A binder for this site had to fit a stretch of β-strands and adjoining loops where hydrophobic and aromatic side chains lie among lysines and glutamates, so covering the nonpolar patches also meant accommodating nearby charges. The target was the membrane-bound lysozyme inhibitor of c-type lysozyme from Microbulbifer, and the binder was a nanobody of 125 residues. All structures were computed, and every binding outcome came from a prediction about the interface rather than a measurement.

Target sequence: MRSLSFFSMLLGIGLIQACTMSAVPSKYQGHWAGDQESCSVSSSADSMTLASDRVLFTESSGQLMSSSQSDGNLHLIFNMQGEGETWRSEEVYSLNSGGQVLVRYTKNSTFKYFRCN

Starting nanobody: QVQLVESGGGVVQPGRSLRLSCAASGSISGIYEMGWYRQAPGKQRELVASILVFFGRTNYADSVKGRFTISRDNSKNTMYLQMNSLKPEDTAVYYCYAAAIDLDDDTVSYVYQYWGQGTQVTVSS

Predicted starting complex, target first:
């Protein structure tokens, strides 16, 4: 009998700690903007930061809920919050072979970004 | 470049059904929306139905809601239009359409549109 209850999310200490966490793959992570001028303005509405466990926009942010890859695209689900509201966002990302151009697809819009240096 | 090939058009009596197909080939990685437009003689081309490739969300013209169904094969870049309860006013050339973003284009907001050559649907007694 193991004391697995103290690790709320896990079976056995090693088993619970070995659970795979969803993450944004590192090649998609970074600061992204619609043009280079927007890269240096943190308040620009045309910028996005994608981190391992979250996404940041000028007036909203999201906690990563799932990450999977299919047919060369990245499928992310975020629990979003901003301006006193919360919502679920399903998003698909495509990255070019050079890693410098990212397209973000949502049910309502598409966004093309360039990686900020 | 994207090539779109329609099939399934023809002549049918009112009240009957047809199924159109559209197969996409070529540089298809950036396609995010597909759909059908139609053009009757002397009229402007109009949207009939569309589907978002990644999300499956559909949109229909009011004149076809409840009669037409757009779908995609999840394992293929093939789109279908099931047309039920056809009326004479559905007579038109039907064009397959796709919208894509080019990941290797260095412009910020460049969307490419592609069109098939069209397939004739004639609803006539």
């Amino acid at each position: 009998m193991r004391s697995l209850s103290f690790f709320s999310m896990l079976l056995g200490i090693g088993l619970i700690q070995a659970c795979t966490m969803s993450a944004v793959p590192s090649k998609y992570q970074g600061h992204w903007a619609g043009d280079q001028e927007s890269c240096s303005v943190s308040s620009s509405a045309d910028s996005m930061t994608l981190a391992s466990d979250r996404v940041l926009f000028t007036e909203s942010s999201g906690q990563l809920m799932s990450s999977s890859q299919s047919d060369g695209n990245l499928h992310l689900i975020f629990n979003m919050q901003g301006e006193g509201e919360t919502w679920r966002s399903e998003e698909v990302y495509s990255l070019n072979s050079g890693g410098q151009v990212l397209v973000r697809y949502t049910k309502n819009s598409t966004f093309k970004y360039f990686r900020c240096n | 470049q994207v090539q779109l090939v329609e099939s399934g058009g023809g002549v049918v009596q009112p009240g009957r059904s047809l199924r159109l197909s559209c197969a996409a080939s070529g540089s298809i990685s950036g396609i995010y929306e597909m759909g059908w437009y139609r053009q009757a003689p002397g009229k402007q081309r109009e949207l009939v139905a569309s589907i978002l490739v990644f999300f499956g969300r559909t949109n229909y013209a009011d004149s076809v809601k409840g009669r037409f169904t757009i779908s995609r094969d999840n394992s293929k870049n093939t789109m279908y239009l099931q047309m039920n309860s056809l009326k004479p006013e559905d007579t038109a050339v039907y064009y397959c359409y796709a919208a894509a973003i080019d990941l290797d284009d260095d412009t910020v907001s460049y969307v490419y549109q592609y069109w098939g050559q069209g397939t004739q649907v004639t609803v006539s007694s």

Numbering ran sequentially along each chain, without an antibody scheme. In the starting model, binder Tyr32 in CDR1 lay against target Tyr105 and Thr110. In CDR2, binder Phe54 and Phe55 covered target Val92 and Tyr105, while binder Leu52 met target Lys107. CDR3 reached target Asn96, Val103, Lys112 and Phe114. Each mutant was built from the current lead, initially this design, and compared with it.

The mutant combining p.Arg57Val in CDR2 with p.Asp102Leu in CDR3 was predicted to be a better binder. Binder Arg57 had hydrogen-bonded to target Asn108 and the backbone of target Lys107, whereas valine simply rested against that lysine. Binder Asp102 had made a backbone hydrogen bond to target Lys112, and leucine showed no stable contact in this model. Removing a positive charge beside Lys107 may have helped, but the two contributions could not be separated. Both changes were carried forward.

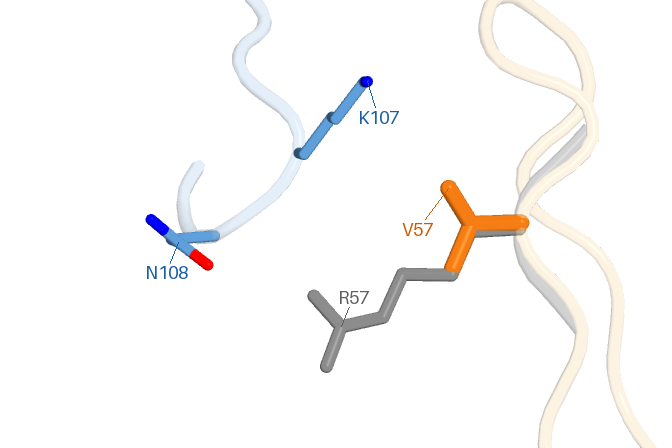
The p.Arg57Val change near target Lys107 and Asn108, with the old side chain gray, the new one orange and target residues blue. Only one of the repeated predictions is pictured each time, with dashes for its possible hydrogen bonds; the text goes by what most predictions agree on, which may be fewer bonds.

Together, p.Tyr32Lys in CDR1 and p.Phe54Trp in CDR2 amounted to a large downgrade in predicted binding. The new lysine still touched target Tyr105, while the tryptophan kept target Val92 and Tyr105 and reached target His75. Binder Ser29 gained a backbone hydrogen bond to target Asn73, but binder Ile101 lost target Thr110. Either the loss of the tyrosine ring or the extra bulk of tryptophan could have disturbed the fit.

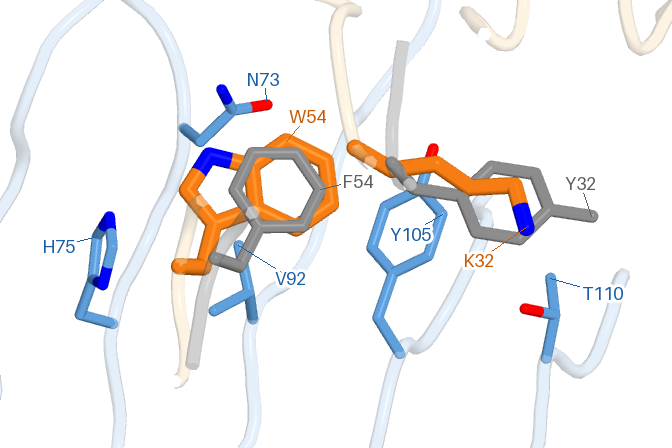
The p.Tyr32Lys and p.Phe54Trp changes with target Asn73, His75, Val92, Tyr105 and Thr110.

With p.Phe54Met alone, the modelled hold on the target loosened sharply. Methionine met target Val92 and Tyr105 just as phenylalanine had, so the identity of the partners did not explain the loss. A flexible chain probably covered them less well than a flat, rigid ring.

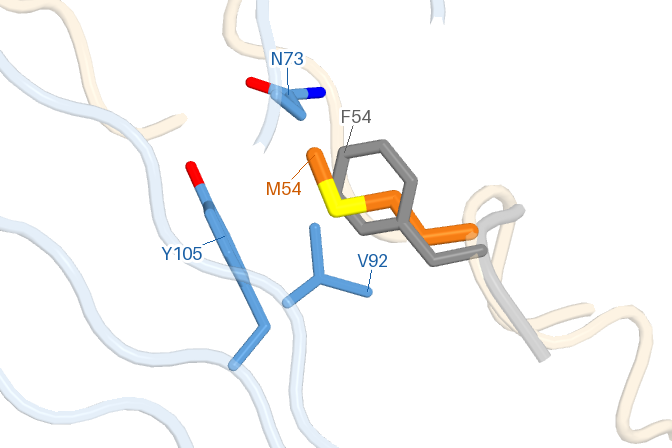
The p.Phe54Met change beside target Asn73, Val92 and Tyr105.

The predicted outcome for p.Phe54Leu, relative to the current lead, was a large loss. Leucine also retained target Val92 and Tyr105, which suggested that hydrophobicity was insufficient here without the shape or aromatic character of phenylalanine.

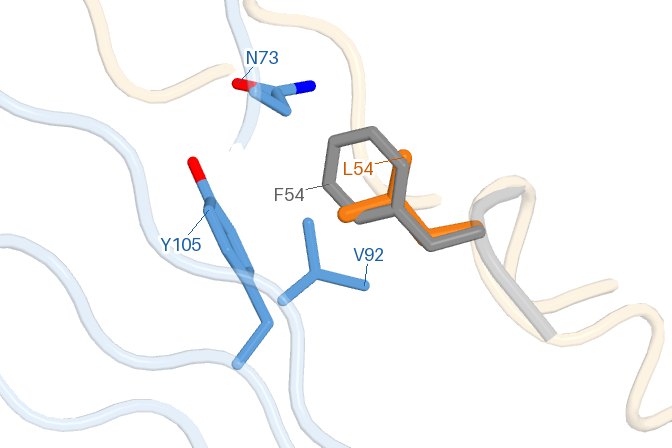
The p.Phe54Leu change beside target Asn73, Val92 and Tyr105.

For p.Val108Pro in CDR3, the computed verdict was an improved binder. Valine in the current lead only grazed target Lys112, as did proline, so the contacts offered no explanation. Proline restricts the backbone and may have steadied the loop in its bound shape. This mutant became the current lead.

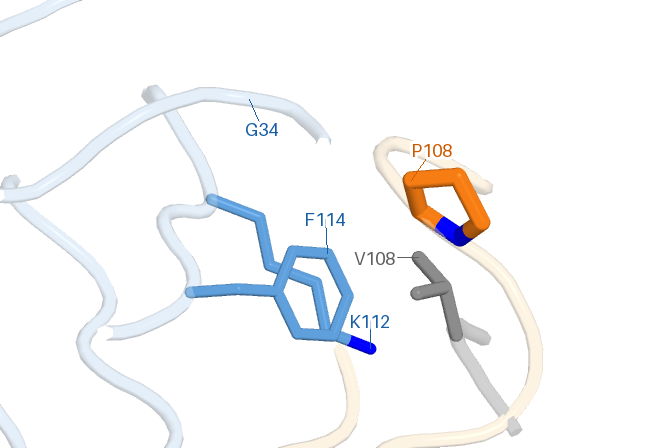
The p.Val108Pro change near target Gly34, Lys112 and Phe114, with the old binder laid onto the new pose.

With p.Phe54Ile and p.Leu102Arg installed, the nanobody was expected to be a far inferior binder. Isoleucine retained target Val92 and Tyr105, and arginine kept the backbone hydrogen bond to target Lys112 that binder Leu102 made in the current lead. Binder Leu103 additionally touched the target's own Leu102. The result matched the other aliphatic replacements of binder Phe54, although a positive charge near Lys112 may also have contributed.

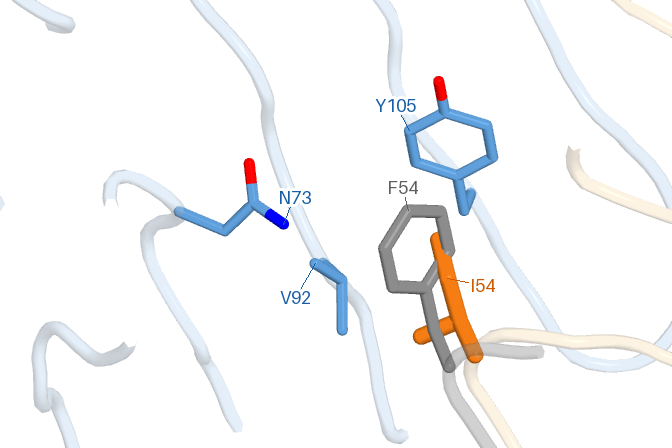
The p.Phe54Ile change beside target Asn73, Val92 and Tyr105.

The CDR3 change p.Asp105Thr was probably neutral for predicted binding. Aspartate had brushed target Val101 and Phe114, whereas threonine settled against Val101, a plausible partner for its methyl group. Binder Asp104 also formed a salt bridge with target Lys112. These contacts brought no net benefit, and the change was not kept.

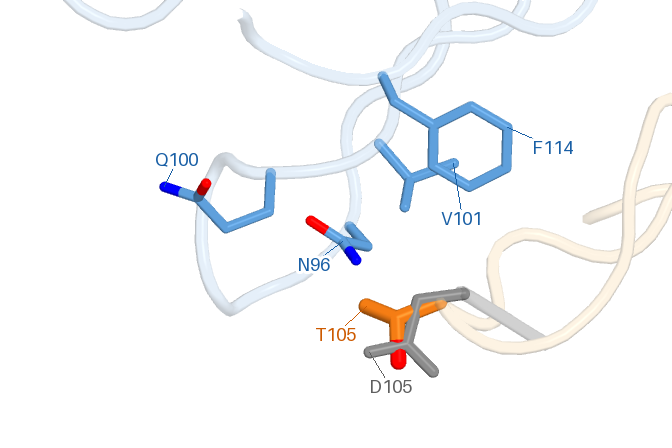
The p.Asp105Thr change among target Asn96, Gln100, Val101 and Phe114.

The CDR2 pair p.Phe54Trp and p.Val57Tyr represented a downgrade in modelled binding. Tryptophan preserved the contacts with target Val92 and Tyr105, and tyrosine stayed against target Lys107 while adding a hydrogen bond to target Glu90. Both tryptophan mutants had thus fared poorly, consistent with an oversized ring at position 54, though neither tested it alone.

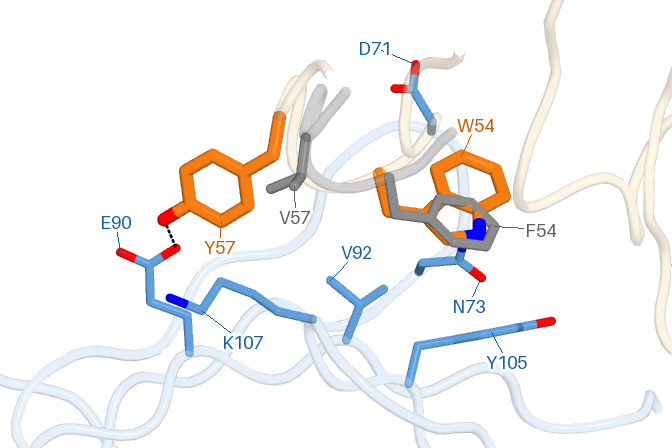
The p.Phe54Trp and p.Val57Tyr changes with target Glu90, Val92, Tyr105 and Lys107.

With p.Ile101Met in CDR3, the predicted hold was essentially unchanged. The longer methionine kept isoleucine's contacts with target Val103 and Thr110 and extended to target Lys112. Either nonpolar side chain appeared adequate for this patch, and isoleucine was retained.

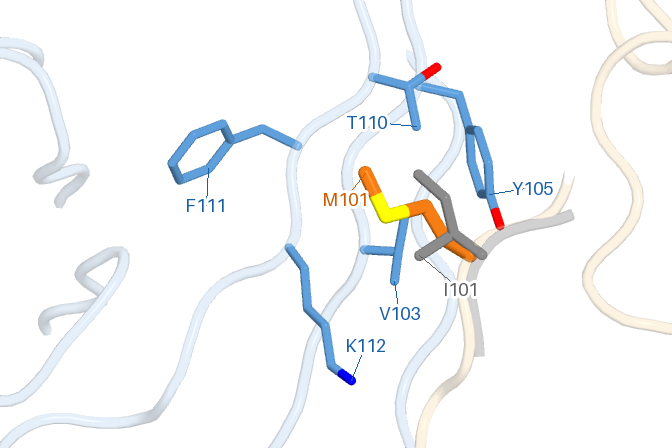
The p.Ile101Met change with target Val103, Tyr105, Thr110, Phe111 and Lys112.

The computed outcome for p.Gly30Asn in CDR1 was neither gain nor loss. Glycine and asparagine both only skimmed target Tyr105, suggesting a position at the rim of the interface. The salt bridge from binder Asp104 to target Lys112 reappeared, but the current lead stood.

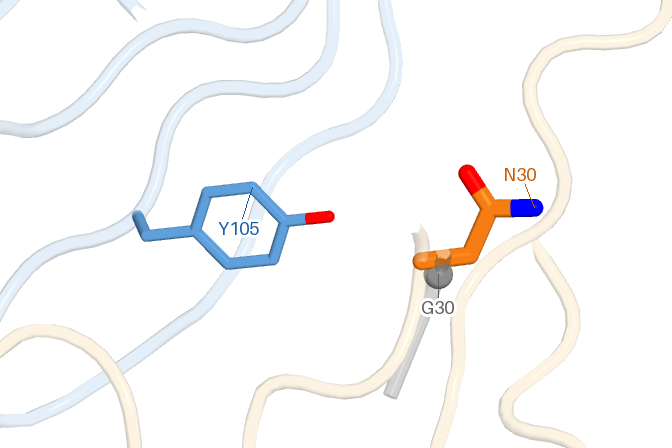
The p.Gly30Asn change near target Tyr105.

For p.Leu102Trp with p.Asp104Val, both in CDR3, the prediction was an impaired binder. Tryptophan maintained the backbone hydrogen bond to target Lys112, and valine made one to the same residue, where aspartate had lacked a stable contact. Added bulk or the removal of a negative charge near the lysine might have outweighed that bond.

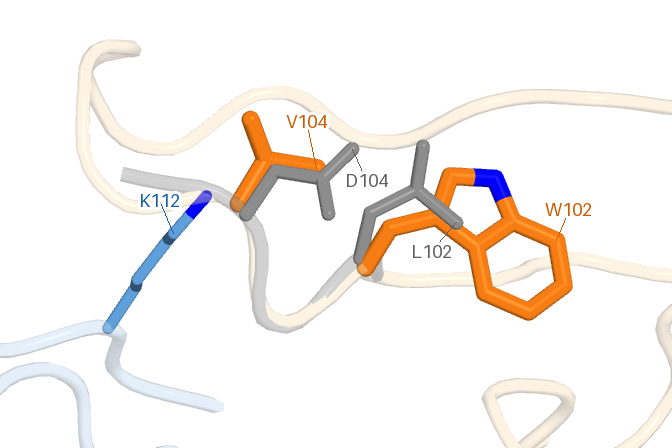
The p.Leu102Trp and p.Asp104Val changes near target Lys112.

With only p.Asp104Arg installed, the nanobody was modelled as an inferior binder. Arginine, like valine, gained a backbone hydrogen bond to target Lys112. Both replacements removed a carboxylate that had paired with this lysine in some models, and arginine added a like charge. Binder Asp104 may therefore have helped electrostatically even without a persistent contact.

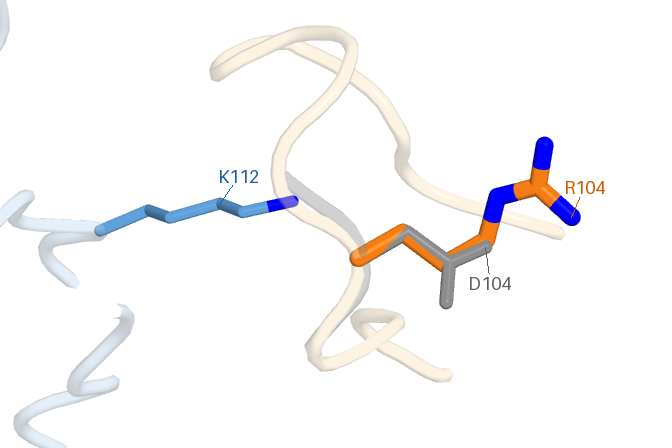
The p.Asp104Arg change near target Lys112.

Combining p.Gly30Asn with the CDR3 change p.Ser109Leu was probably neutral, by prediction. Asparagine again skimmed target Tyr105, while leucine lay against target Thr110 and Lys112, the latter only grazed by serine. Binder Asp104 paired with Lys112, but binder Leu103 lost target Leu95. The gains and losses may have offset each other, and neither change was kept.

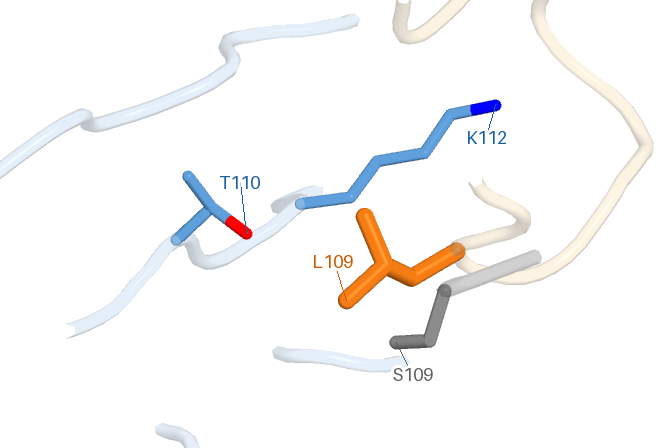
The p.Ser109Leu change beside target Thr110 and Lys112.

On its own, p.Ser109Leu counted as a neutral change in computed binding. Leucine again made fuller contact with target Lys112 than serine had, while binder Tyr32 lost target Thr110. Extra nonpolar surface here seemed to offer little, so serine stayed.

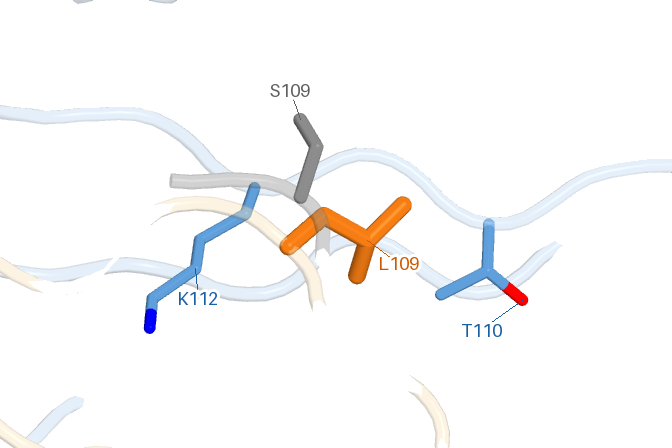
The p.Ser109Leu change alone, with target Thr110 and Lys112.

With p.Val57Glu, the modelled hold remained about the same. Glutamate replaced valine's nonpolar contact with target Lys107 by a salt bridge. Lysine offers both a hydrocarbon stem and a charged tip, and the two ways of engaging it appeared comparable. Valine was retained.

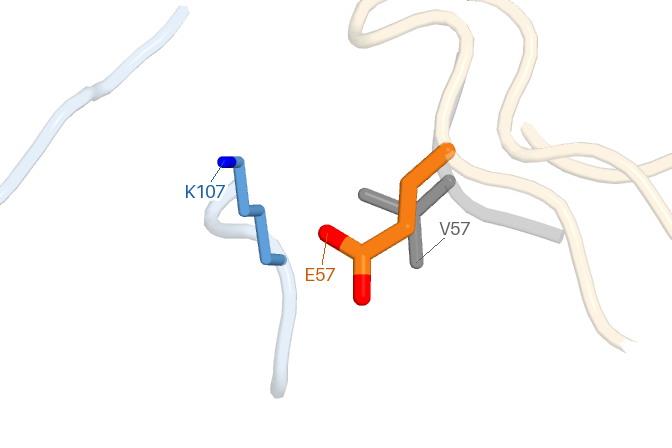
The p.Val57Glu change beside target Lys107.

The predicted outcome for p.Leu102Asp with p.Leu103Ile, both in CDR3, was no appreciable change. The restored aspartate kept the backbone hydrogen bond to target Lys112. Isoleucine still touched target Asn96 and Val103 but lost leucine's contacts with target Ser94 and Leu95 and its backbone hydrogen bond to Asn96. The tolerance of aspartate hinted that the earlier gain owed more to p.Arg57Val than to p.Asp102Leu, without establishing it. Neither change was adopted.

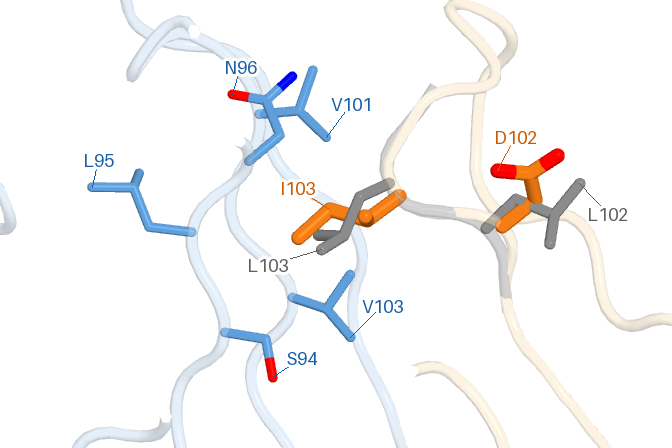
The p.Leu102Asp and p.Leu103Ile changes with target Ser94, Leu95, Asn96, Val101 and Val103.

The best design overall carried p.Arg57Val, p.Asp102Leu and p.Val108Pro. It was predicted to bind better than the starting nanobody, and its interface was modelled with confidence.

Final nanobody: QVQLVESGGGVVQPGRSLRLSCAASGSISGIYEMGWYRQAPGKQRELVASILVFFGVTNYADSVKGRFTISRDNSKNTMYLQMNSLKPEDTAVYYCYAAAILLDDDTPSYVYQYWGQGTQVTVSS

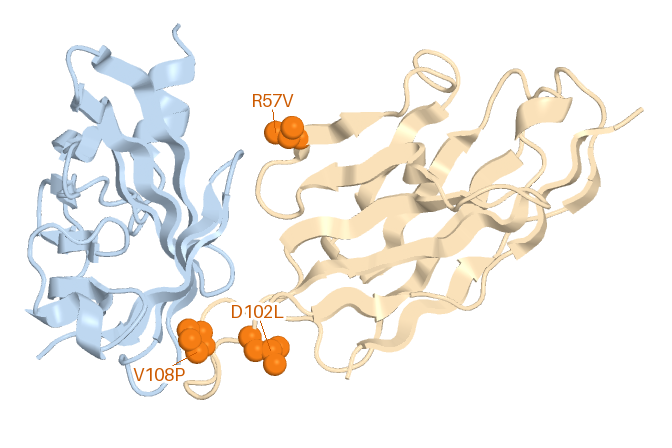
The final complex, with the target pale blue, the binder pale orange and side chains differing from the start as orange spheres.

The predictions favored an aromatic center over target Val92 and Tyr105, above all phenylalanine at binder position 54. Methionine and leucine there were strongly disfavored, as was the mutant containing isoleucine, and tryptophan appeared only in poorer mutants. Binder Phe55 and Tyr32 flanked this center, although the former was never varied and the latter never alone. Target Val103 was served by nonpolar side chains at binder positions 101 and 103, with some latitude in shape, and target Lys112 by backbone hydrogen bonds from binder positions 102 and 107.

Around this center, the models favored valine or glutamate at binder position 57 beside target Lys107, aspartate at 104 and proline at 108. They argued against arginine near the target's lysines, most directly at binder position 104. Additional contacts from binder positions 105 and 109 brought no predicted benefit, and a new hydrogen bond did not reliably signal a better design.